# Side-chain substitutions in a nanobody against an archaeal protein

The surface this nanobody covers is a stretch of helix and its neighboring loops, where asparagines and charged side chains surround a phenylalanine and a methionine. It belongs to an archaeal dinitrogenase iron-molybdenum cofactor biosynthesis domain-containing protein, of which the sequence below may be a single domain. All structures and binding changes described here are predictions of a computational model, not observations.

Target: MTNKVGIPVNGSNVSGPGEGTEIHIFEVENTKYKLVESYENPAIKATSTRGIHMLKSVLSKNVNAIIVSEIGAPGVNFLKNKIKIYYANNMNENEAMEFYINSKLEEITVATHESPHHDGNTHKL

Starting nanobody: QVQLQESGGGLVQAGGSLRLSCAASGSSISNYNAGWYRQAPGKQREFVAISTGKATLSAGSVKGRFTISRDNAKNTVYLQMNSLEPEDTAVYYCNVRSSDSEYWGQGTQVTVSA

Folding the sequences together gives this model.
């Protein structure tokens, strides 16, 4: 069984769906993980609904979860009943994956989660 | 803006203990994730431990032996290293990270003799 996790990143830092320059796909097996794909985040070229473009792309990779530093209600609603969403604050992708495989990341399940819907600005967090 | 200075490294016999300190200056690190990494000769730098303020995690290879902690009043991060083994020999680096900033110390050498 393949367990795959998608992470939007800026360099190596976990970001929100519309903010990352790249999307990294990790494969998880037992207590190990490895990067299996890295590609340009389609949100970079989008003029609107940037986060949704990223989310659609990562779903096409058959991931079981994503890890983000923020996500707004539209993104949560879009992913509802599709894949799990995990929150990683102030982490690079490897730190986030270490927390993920140890089940220490908080799961985001509530559509009323605060993050701004557009622009991906974190000032209110 | 944040400068990190590690100390507490040295030579120790297998089975011994060391406590590494990482003193931060310039700004408070209370809103940063703080961590320890290590690099042995000829190997890539690897994760050792991290503290997010709410939780800590140690790498599997050092779980149960190494513990990260903080003292916010002293603006200092610690790594307690117990039951040291020769394979723990490495340069140990302190790191702090926020959403837009990352700082590293110069590193401190730990050498574990058989």
């Amino acid at each position: 069984m393949t367990n795959k996790v998608g992470i939007p990143v800026n360099g190596s830092n976990v970001s929100g769906p519309g903010e990352g320059t790249e999307i990294h796909i990790f494969e998880v097996e037992n207590t190990k993980y490895k990067l299996v794909e890295s590609y340009e985040n389609p949100a970079i070229k989008a003029t609107s609904t940037r986060g949704i473009h990223m989310l659609k792309s990562v779903l096409s990779k058959n991931v079981n979860a994503i890890i983000v530093s923020e996500i707004g209600a539209p993104g949560v609603n879009f992913l509802k009943n599709k894949i799990k969403i995990y929150y990683a604050n102030n982490m690079n992708e490897n730190e986030a994956m270490e927390f993920y495989i140890n089940s220490k990341l908080e799961e985001i399940t509530v559509a009323t989660h605060e993050s701004p819907h557009h622009d991906g600005n974190t000032h209110k967090l | 803006q944040v400068q990190l200075q590690e100390s507490g490294g040295g030579l120790v016999q297998a089975g011994g203990s060391l406590r590494l300190s990482c003193a931060a200056s310039g700004s408070s690190i209370s809103n940063y994730n703080a961590g320890w990494y290590r690099q042995a000769p000829g190997k890539q730098r690897e994760f050792v431990a991290i503290s997010t303020g709410k939780a800590t995690l140690s790498a599997g290879s050092v779980k149960g032996r190494f513990t990260i902690s903080r003292d916010n009043a002293k603006n200092t991060v610690y790594l307690q290293m117990n039951s040291l083994e020769p394979e723990d020999t490495a340069v140990y680096y302190c790191n702090v990270r926020s959403s837009d900033s990352e700082y590293w110390g110069q590193g401190t050498q730990v050498t574990v003799s058989a």

Numbering is sequential along each chain rather than by an antibody convention. Substitutions are always in the nanobody, and the target's residues are identified as such. Each candidate is built from, and compared with, the incumbent, meaning the best design so far.

The nanobody initially meets the target with all three complementarity-determining regions (CDRs) and part of its framework. Framework Tyr37 hydrogen-bonds to target Glu95, and framework Phe47 rests against target Glu98.

## Leu57Val

Leu57, in CDR2, lies against target Glu98, Phe99, Asn102 and Lys104. Shortening it to valine is predicted to be beneficial, and this candidate becomes the incumbent. Val57 gives up target Glu98 but keeps the other three partners. A compact hydrophobic group may fit more comfortably beside the phenylalanine ring.

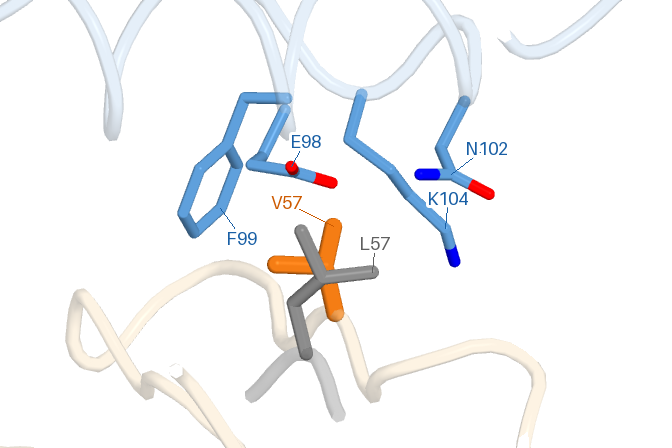
Leu57Val beside target Glu98, Phe99, Asn102 and Lys104, with the old side chain gray, the new one orange and target residues blue. Each close-up shows one of several predicted models, with close polar atoms joined by dashes; the text follows the consensus of the predictions, so the two can differ.

## Val57Tyr

Tyrosine now replaces the valine that touches target Phe99, Asn102 and Lys104. Computed binding goes down sharply. The model finds no reliable arrangement for the complex, plausibly because the large, rigid ring exceeds the available space.

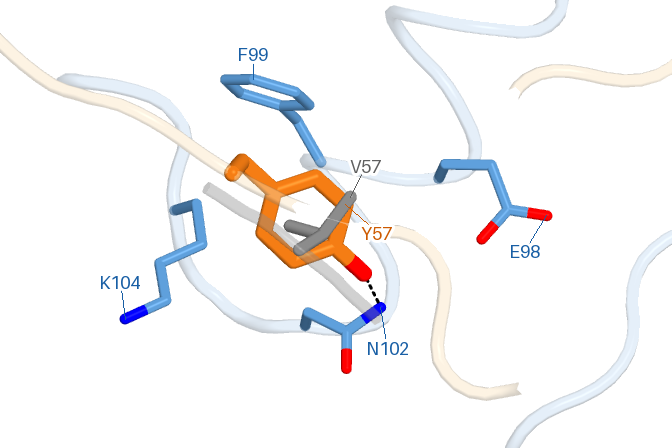
Val57Tyr with target Glu98, Phe99, Asn102 and Lys104.

## Asn33Thr + Ser98Gln

Asn33, in CDR1, hydrogen-bonds to the backbone of target Asn89 and Asn90 and leans on the latter, which CDR3's Ser98 only grazes. The pair of substitutions is predicted to be deleterious. Gln98 now rests on target Asn90, while Thr33 keeps its contacts there but loses the bond to target Asn89. Either substitution could be responsible.

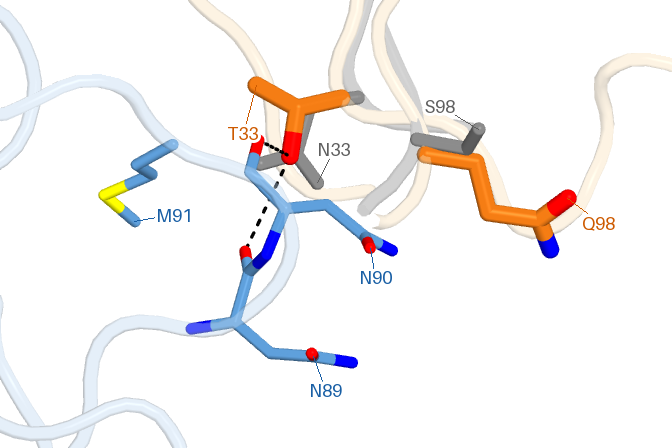
Asn33Thr + Ser98Gln near target Asn89, Asn90 and Met91.

## Ile50Thr + Val57Ile + Arg97Gly

Ile50, in CDR2, covers target Glu95 and Phe99, and Val57 shares that phenylalanine. Arg97, in CDR3, forms a salt bridge with target Glu95, hydrogen-bonds to target Asn13 and lies along target Asn90, Met91 and Asn92.

This candidate is predicted to be strongly deleterious, and its docking is uncertain. It removes a positive charge, makes one hydrophobic position polar and enlarges another, so the effects cannot be separated here.

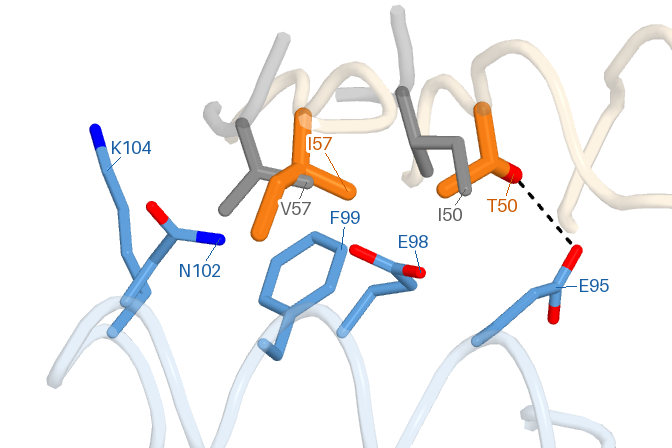
Val57Ile and Ile50Thr with target Glu95, Glu98, Phe99, Asn102 and Lys104.

## Thr52Ser

Thr52, in CDR2, sits against target Phe99. Removing its methyl group is predicted to be neutral, so the incumbent stays. Serine still reaches the ring, which suggests that the methyl adds little.

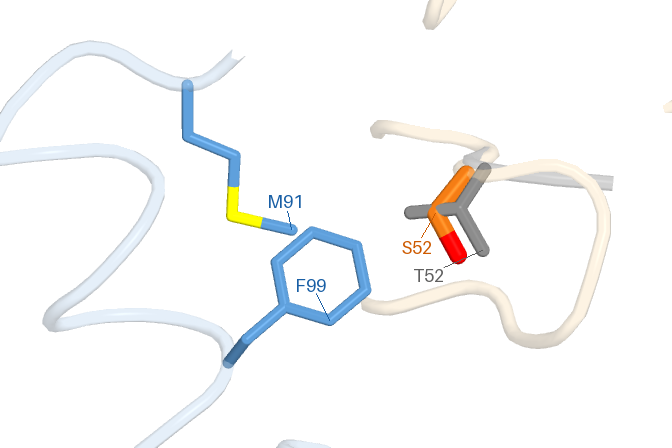
Thr52Ser near target Met91 and Phe99, with the old binder superimposed on the new pose.

## Arg97Ser + Ser98Gln

Serine replaces the arginine that pairs with target Glu95, and glutamine replaces the serine at the edge of target Asn90. Computed binding goes down steeply, with no dependable placement of the nanobody. Gln98 has already appeared in a candidate that docks, so suspicion falls mainly on the missing arginine.

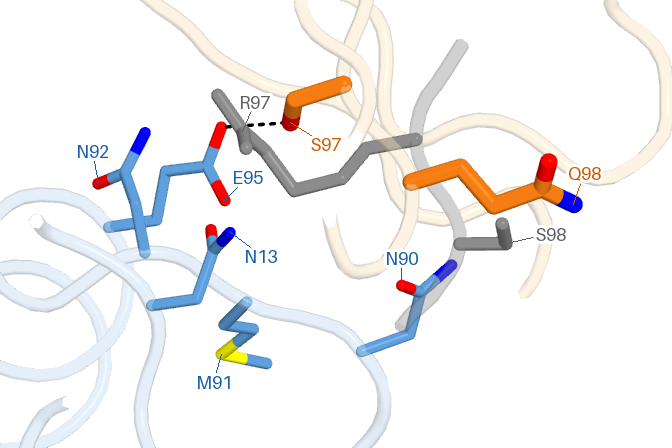
Arg97Ser + Ser98Gln with target Asn13, Asn90, Met91, Asn92 and Glu95.

## Thr56Ile

Thr56, in CDR2, makes only glancing contact with target Phe99 and Lys104. With isoleucine in its place, computed binding is essentially unchanged, and the substitution is not kept. The contacts remain marginal, so the added hydrophobic surface probably has little to bury itself against.

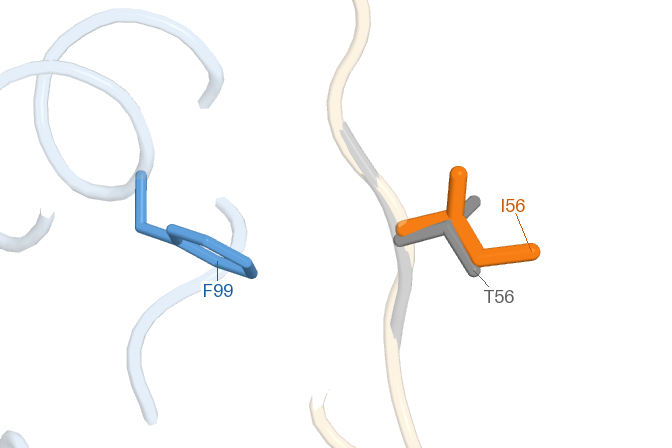
Thr56Ile near target Phe99.

## Asn33Thr + Ser99Lys

Asn33 bonds to the backbone of target Asn89 and Asn90, while Ser99, in CDR3, uses its own backbone to bond to target Asn90. The prediction for this combination is deleterious. All of these hydrogen bonds survive, so the contacts do not explain the decline. Thr33 is common to two weaker candidates, but neither tests it alone.

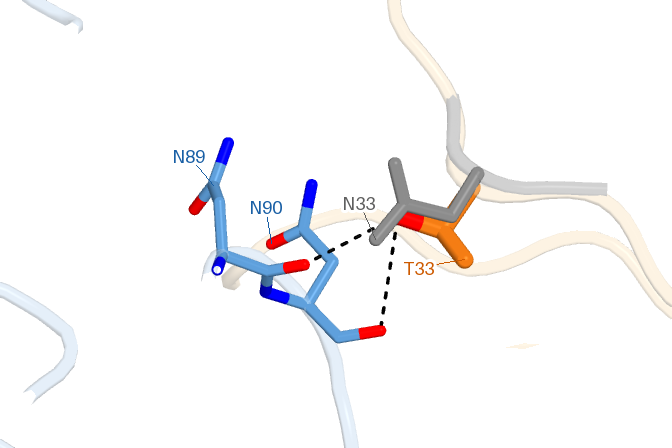
Asn33Thr beside target Asn89 and Asn90, with the old binder overlaid on the new pose.

## Val57Ala + Ser99Glu

Val57 spans target Phe99, Asn102 and Lys104, and Ser99 supplies a backbone bond to target Asn90. Computed binding goes down when both are replaced.

Ala57 touches only target Glu98 and Phe99, Glu99 retains the backbone bond, and the nanobody shifts. Tyr37 gains a hydrogen bond to target Asn92 and Phe47 meets target Glu95. However, Asn31 loses its backbone bond to target Asn90, and Arg97 leaves target Asn13 and Met91. Alanine may underfill its site, or the new negative charge may suit this glutamate-bearing surface poorly.

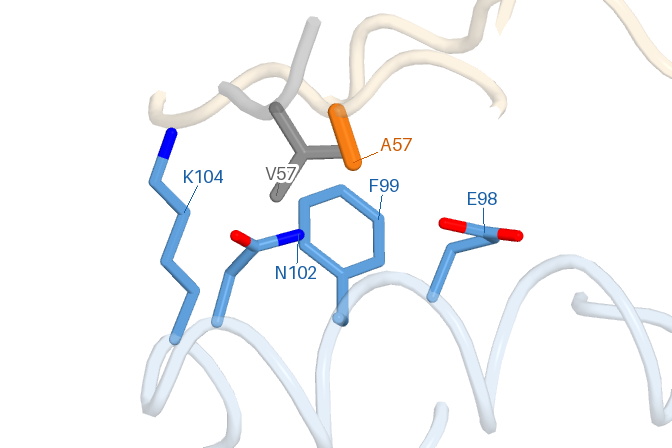
Val57Ala with target Glu98, Phe99, Asn102 and Lys104.

## Ala55Val + Thr56Val

In CDR2, Ala55 rests on target Lys104, while Thr56 brushes that lysine and target Phe99. Placing valine at both positions is predicted to be deleterious. Val55 adds contact with target Phe99, Val56 loses it, and Val57 picks up target Glu98. The contacts offer no clear cause, although adjacent β-branched residues could strain the loop.

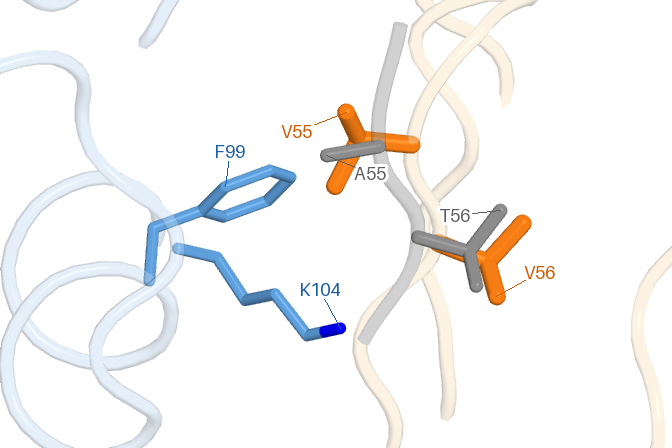
Ala55Val + Thr56Val beside target Phe99 and Lys104.

## Val57Leu + Arg97Lys

This candidate restores leucine next to target Phe99 and puts lysine in place of the arginine that links target Glu95 and Asn13. It is predicted to be severely deleterious, and no convincing complex emerges. Lysine preserves the charge but lacks arginine's broad, flat hydrogen-bonding group. That difference may add to the cost of leucine, already the less favored residue at 57.

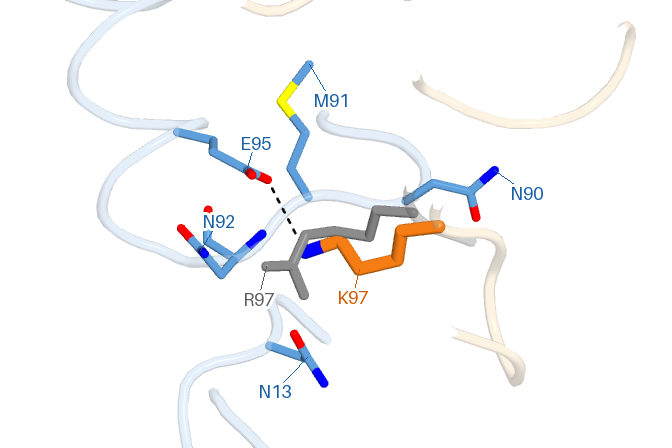
Arg97Lys with target Asn13, Asn90, Met91, Asn92 and Glu95.

## Asn33Gly + Ala55Leu

Asn33 engages the backbone of target Asn89 and Asn90, and Ala55 touches target Lys104. Computed binding goes far down with these substitutions, and the model cannot settle on a pose. Glycine has no side chain for hydrogen bonding, while leucine may crowd the lysine. Either or both could matter.

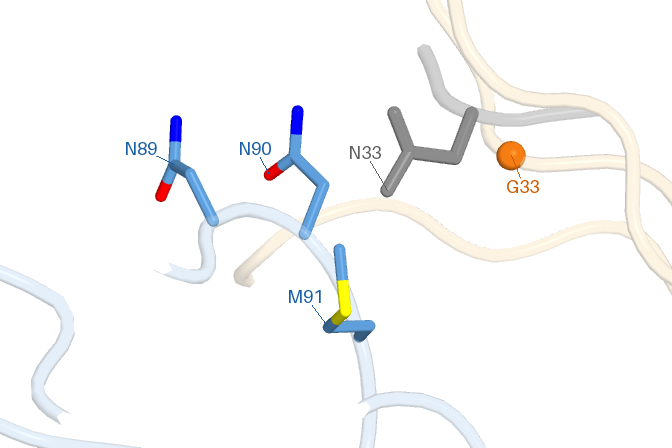
Asn33Gly near target Asn89, Asn90 and Met91.

## Arg97Gly

Here the sole change removes the side chain that reaches target Asn13, Asn90, Met91, Asn92 and Glu95. The predicted effect is strongly deleterious, leaving no trustworthy docking. This substitution is therefore enough to account for the earlier decline of Ile50Thr + Val57Ile + Arg97Gly, and the other two remain unjudged.

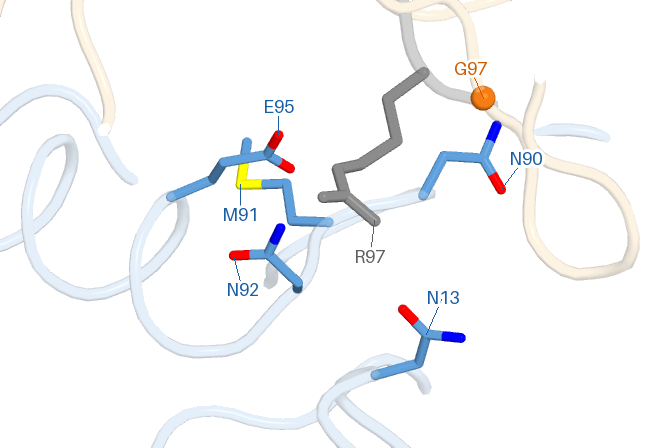
Arg97Gly with target Asn13, Asn90, Met91, Asn92 and Glu95.

## Arg97Ser

The same arginine, salt-bridged to target Glu95, now becomes serine with no accompanying change. Computed binding again goes down sharply, and the pose is unresolved. Serine is less flexible than glycine yet fares similarly, which points to lost reach and charge as the likely cause.

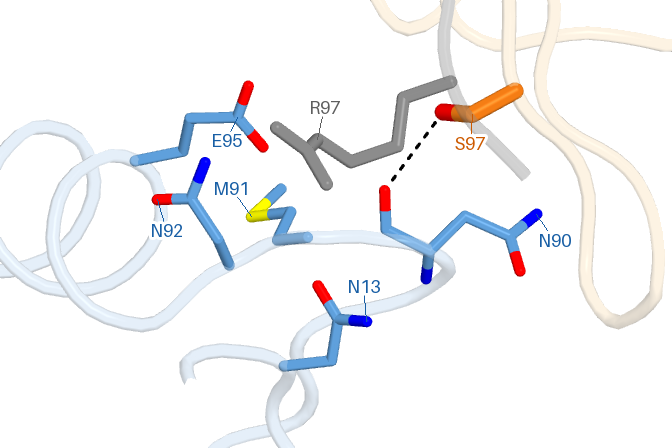
Arg97Ser with target Asn13, Asn90, Met91, Asn92 and Glu95.

## Ile50Phe + Arg97Lys

Ile50 lies on target Glu95 and Phe99, and Arg97 connects that same glutamate to the target's Asn13, Asn90, Met91 and Asn92. Together the substitutions are predicted to be beneficial, and both pass into a new incumbent.

Phe50 keeps isoleucine's partners and extends to target Met91, while Lys97 retains only the salt bridge. Phe47 gains target Glu95 and Val57 gains target Glu98. In CDR1, Asn31 loses its bond to target Asn90, and Asn33 no longer leans on that residue.

One reading is that the aromatic ring takes over the methionine that arginine used to cover, leaving lysine to supply just the charge. This would fit lysine's poor showing alongside Ile50 and Leu57, though neither new substitution is tested alone.

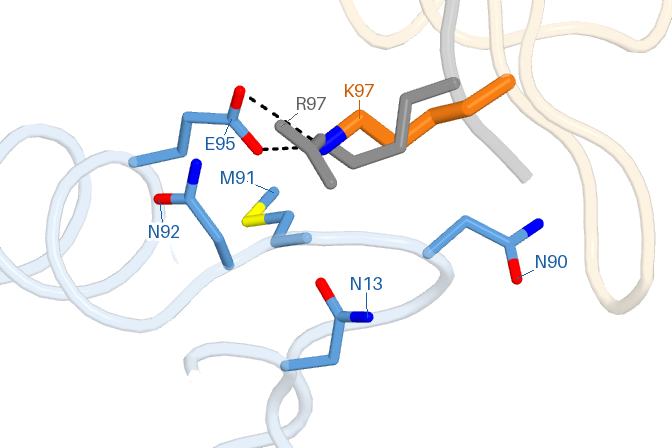
Arg97Lys with target Asn13, Asn90, Met91, Asn92 and Glu95.

## Phe50Ile + Val57Leu + Ser99Gly

Phe50 covers target Met91, Glu95 and Phe99; Val57 touches target Glu98, Phe99, Asn102 and Lys104; and Ser99 makes its backbone bond to target Asn90. Replacing all three is predicted to be highly deleterious.

Leu57 and Gly99 preserve their predecessors' contacts, but Ile50 falls short of target Met91, and Lys97 trades its salt bridge for a hydrogen bond to target Asn13. Thr56 gains a backbone bond to target Lys104 as Ala55 moves off it, and framework Lys63 loses a bond to target Asn102. For a second time, Lys97 does badly with Ile50 and Leu57, suggesting that its charge pairing depends on the surrounding packing.

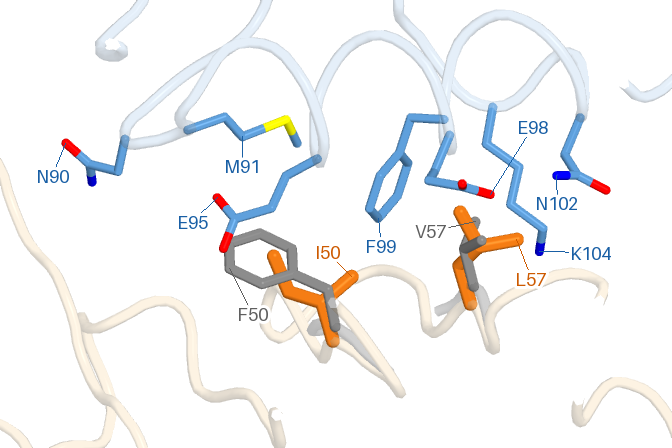
Val57Leu and Phe50Ile with target Asn90, Met91, Glu95, Glu98, Phe99, Asn102 and Lys104.

## Gly53Val + Asn95Leu

Neither Gly53, in CDR2, nor Asn95, in CDR3, has a persistent contact with the target. The pair is predicted to be neutral, and the incumbent is retained. Val53 stays out of contact and Leu95 only skims target Glu95, so presumably little new surface is buried.

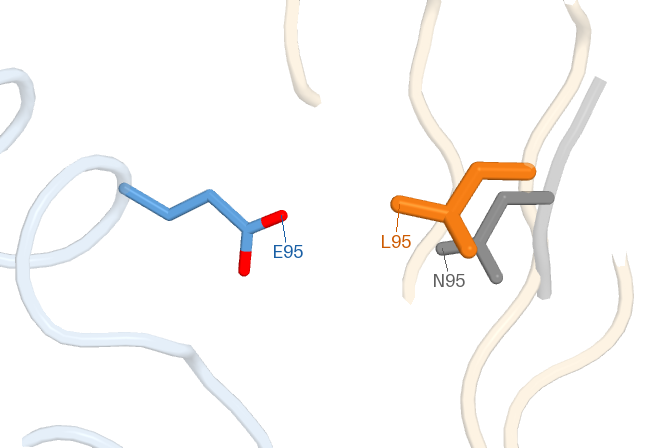
Asn95Leu near target Glu95.

## Gly53Val + Asn95Leu + Ser99Gly

The same two substitutions, at positions lacking stable target contact, are joined by glycine in place of Ser99, whose backbone bonds to target Asn90. Computed binding goes up, and all three are carried forward.

Val53 and Leu95 behave as before, and Gly99 keeps the bond. Comparison with the preceding candidate credits the gain to Ser99Gly, at least in this background. The contacts do not reveal why, but glycine may let CDR3 adopt its bound shape with less strain. Its presence in the much weaker Phe50Ile + Val57Leu + Ser99Gly shows that it cannot offset every other change.

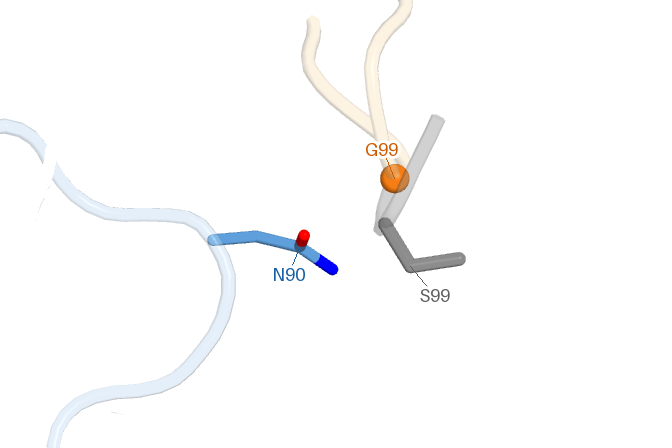
Ser99Gly beside target Asn90.

## The resulting design

The best design overall carries Ile50Phe + Gly53Val + Leu57Val + Asn95Leu + Arg97Lys + Ser99Gly. Its predicted binding is far better than that of the starting nanobody, and its interface is modelled with confidence.

Final nanobody: QVQLQESGGGLVQAGGSLRLSCAASGSSISNYNAGWYRQAPGKQREFVAFSTVKATVSAGSVKGRFTISRDNAKNTVYLQMNSLEPEDTAVYYCLVKSGDSEYWGQGTQVTVSA

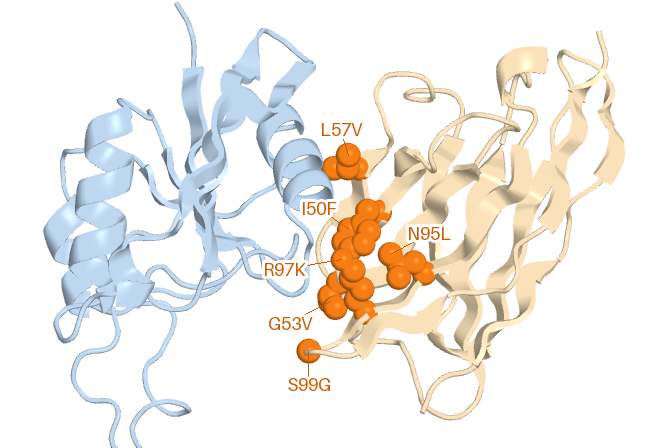
The whole final complex, with the target pale blue, the nanobody pale orange and side chains that differ from the start as orange spheres.

## What this target asks of a binder

The predictions favor a long, positively charged side chain at nanobody position 97, paired with target Glu95. Arginine serves alongside Ile50, whereas lysine is favored together with Phe50, whose ring spans target Met91, Glu95 and Phe99. Position 57 does best with a compact hydrophobic residue, valine, beside target Phe99, and the small Thr52 and Ala55 flank this packing.

At the target's Asn89 and Asn90, the model favors keeping Asn33 for its hydrogen bonds and using glycine at 99, where the backbone makes the contact. Framework Tyr37 and Phe47 support the interface at target Glu95 and Glu98. Around the rim, Lys54 pairs with target Glu106 and Lys63 bonds to target Asn102, although none of these four supporting residues is varied.

The predictions argue against glycine or serine at 97, tyrosine at 57, and Lys97 combined with Ile50 and Leu57. Replacing Asn33, enlarging Ala55 and charging position 99 also accompany lower computed binding, though only in combinations. Extra hydrophobic bulk at positions that scarcely reach the target brings no predicted gain by itself.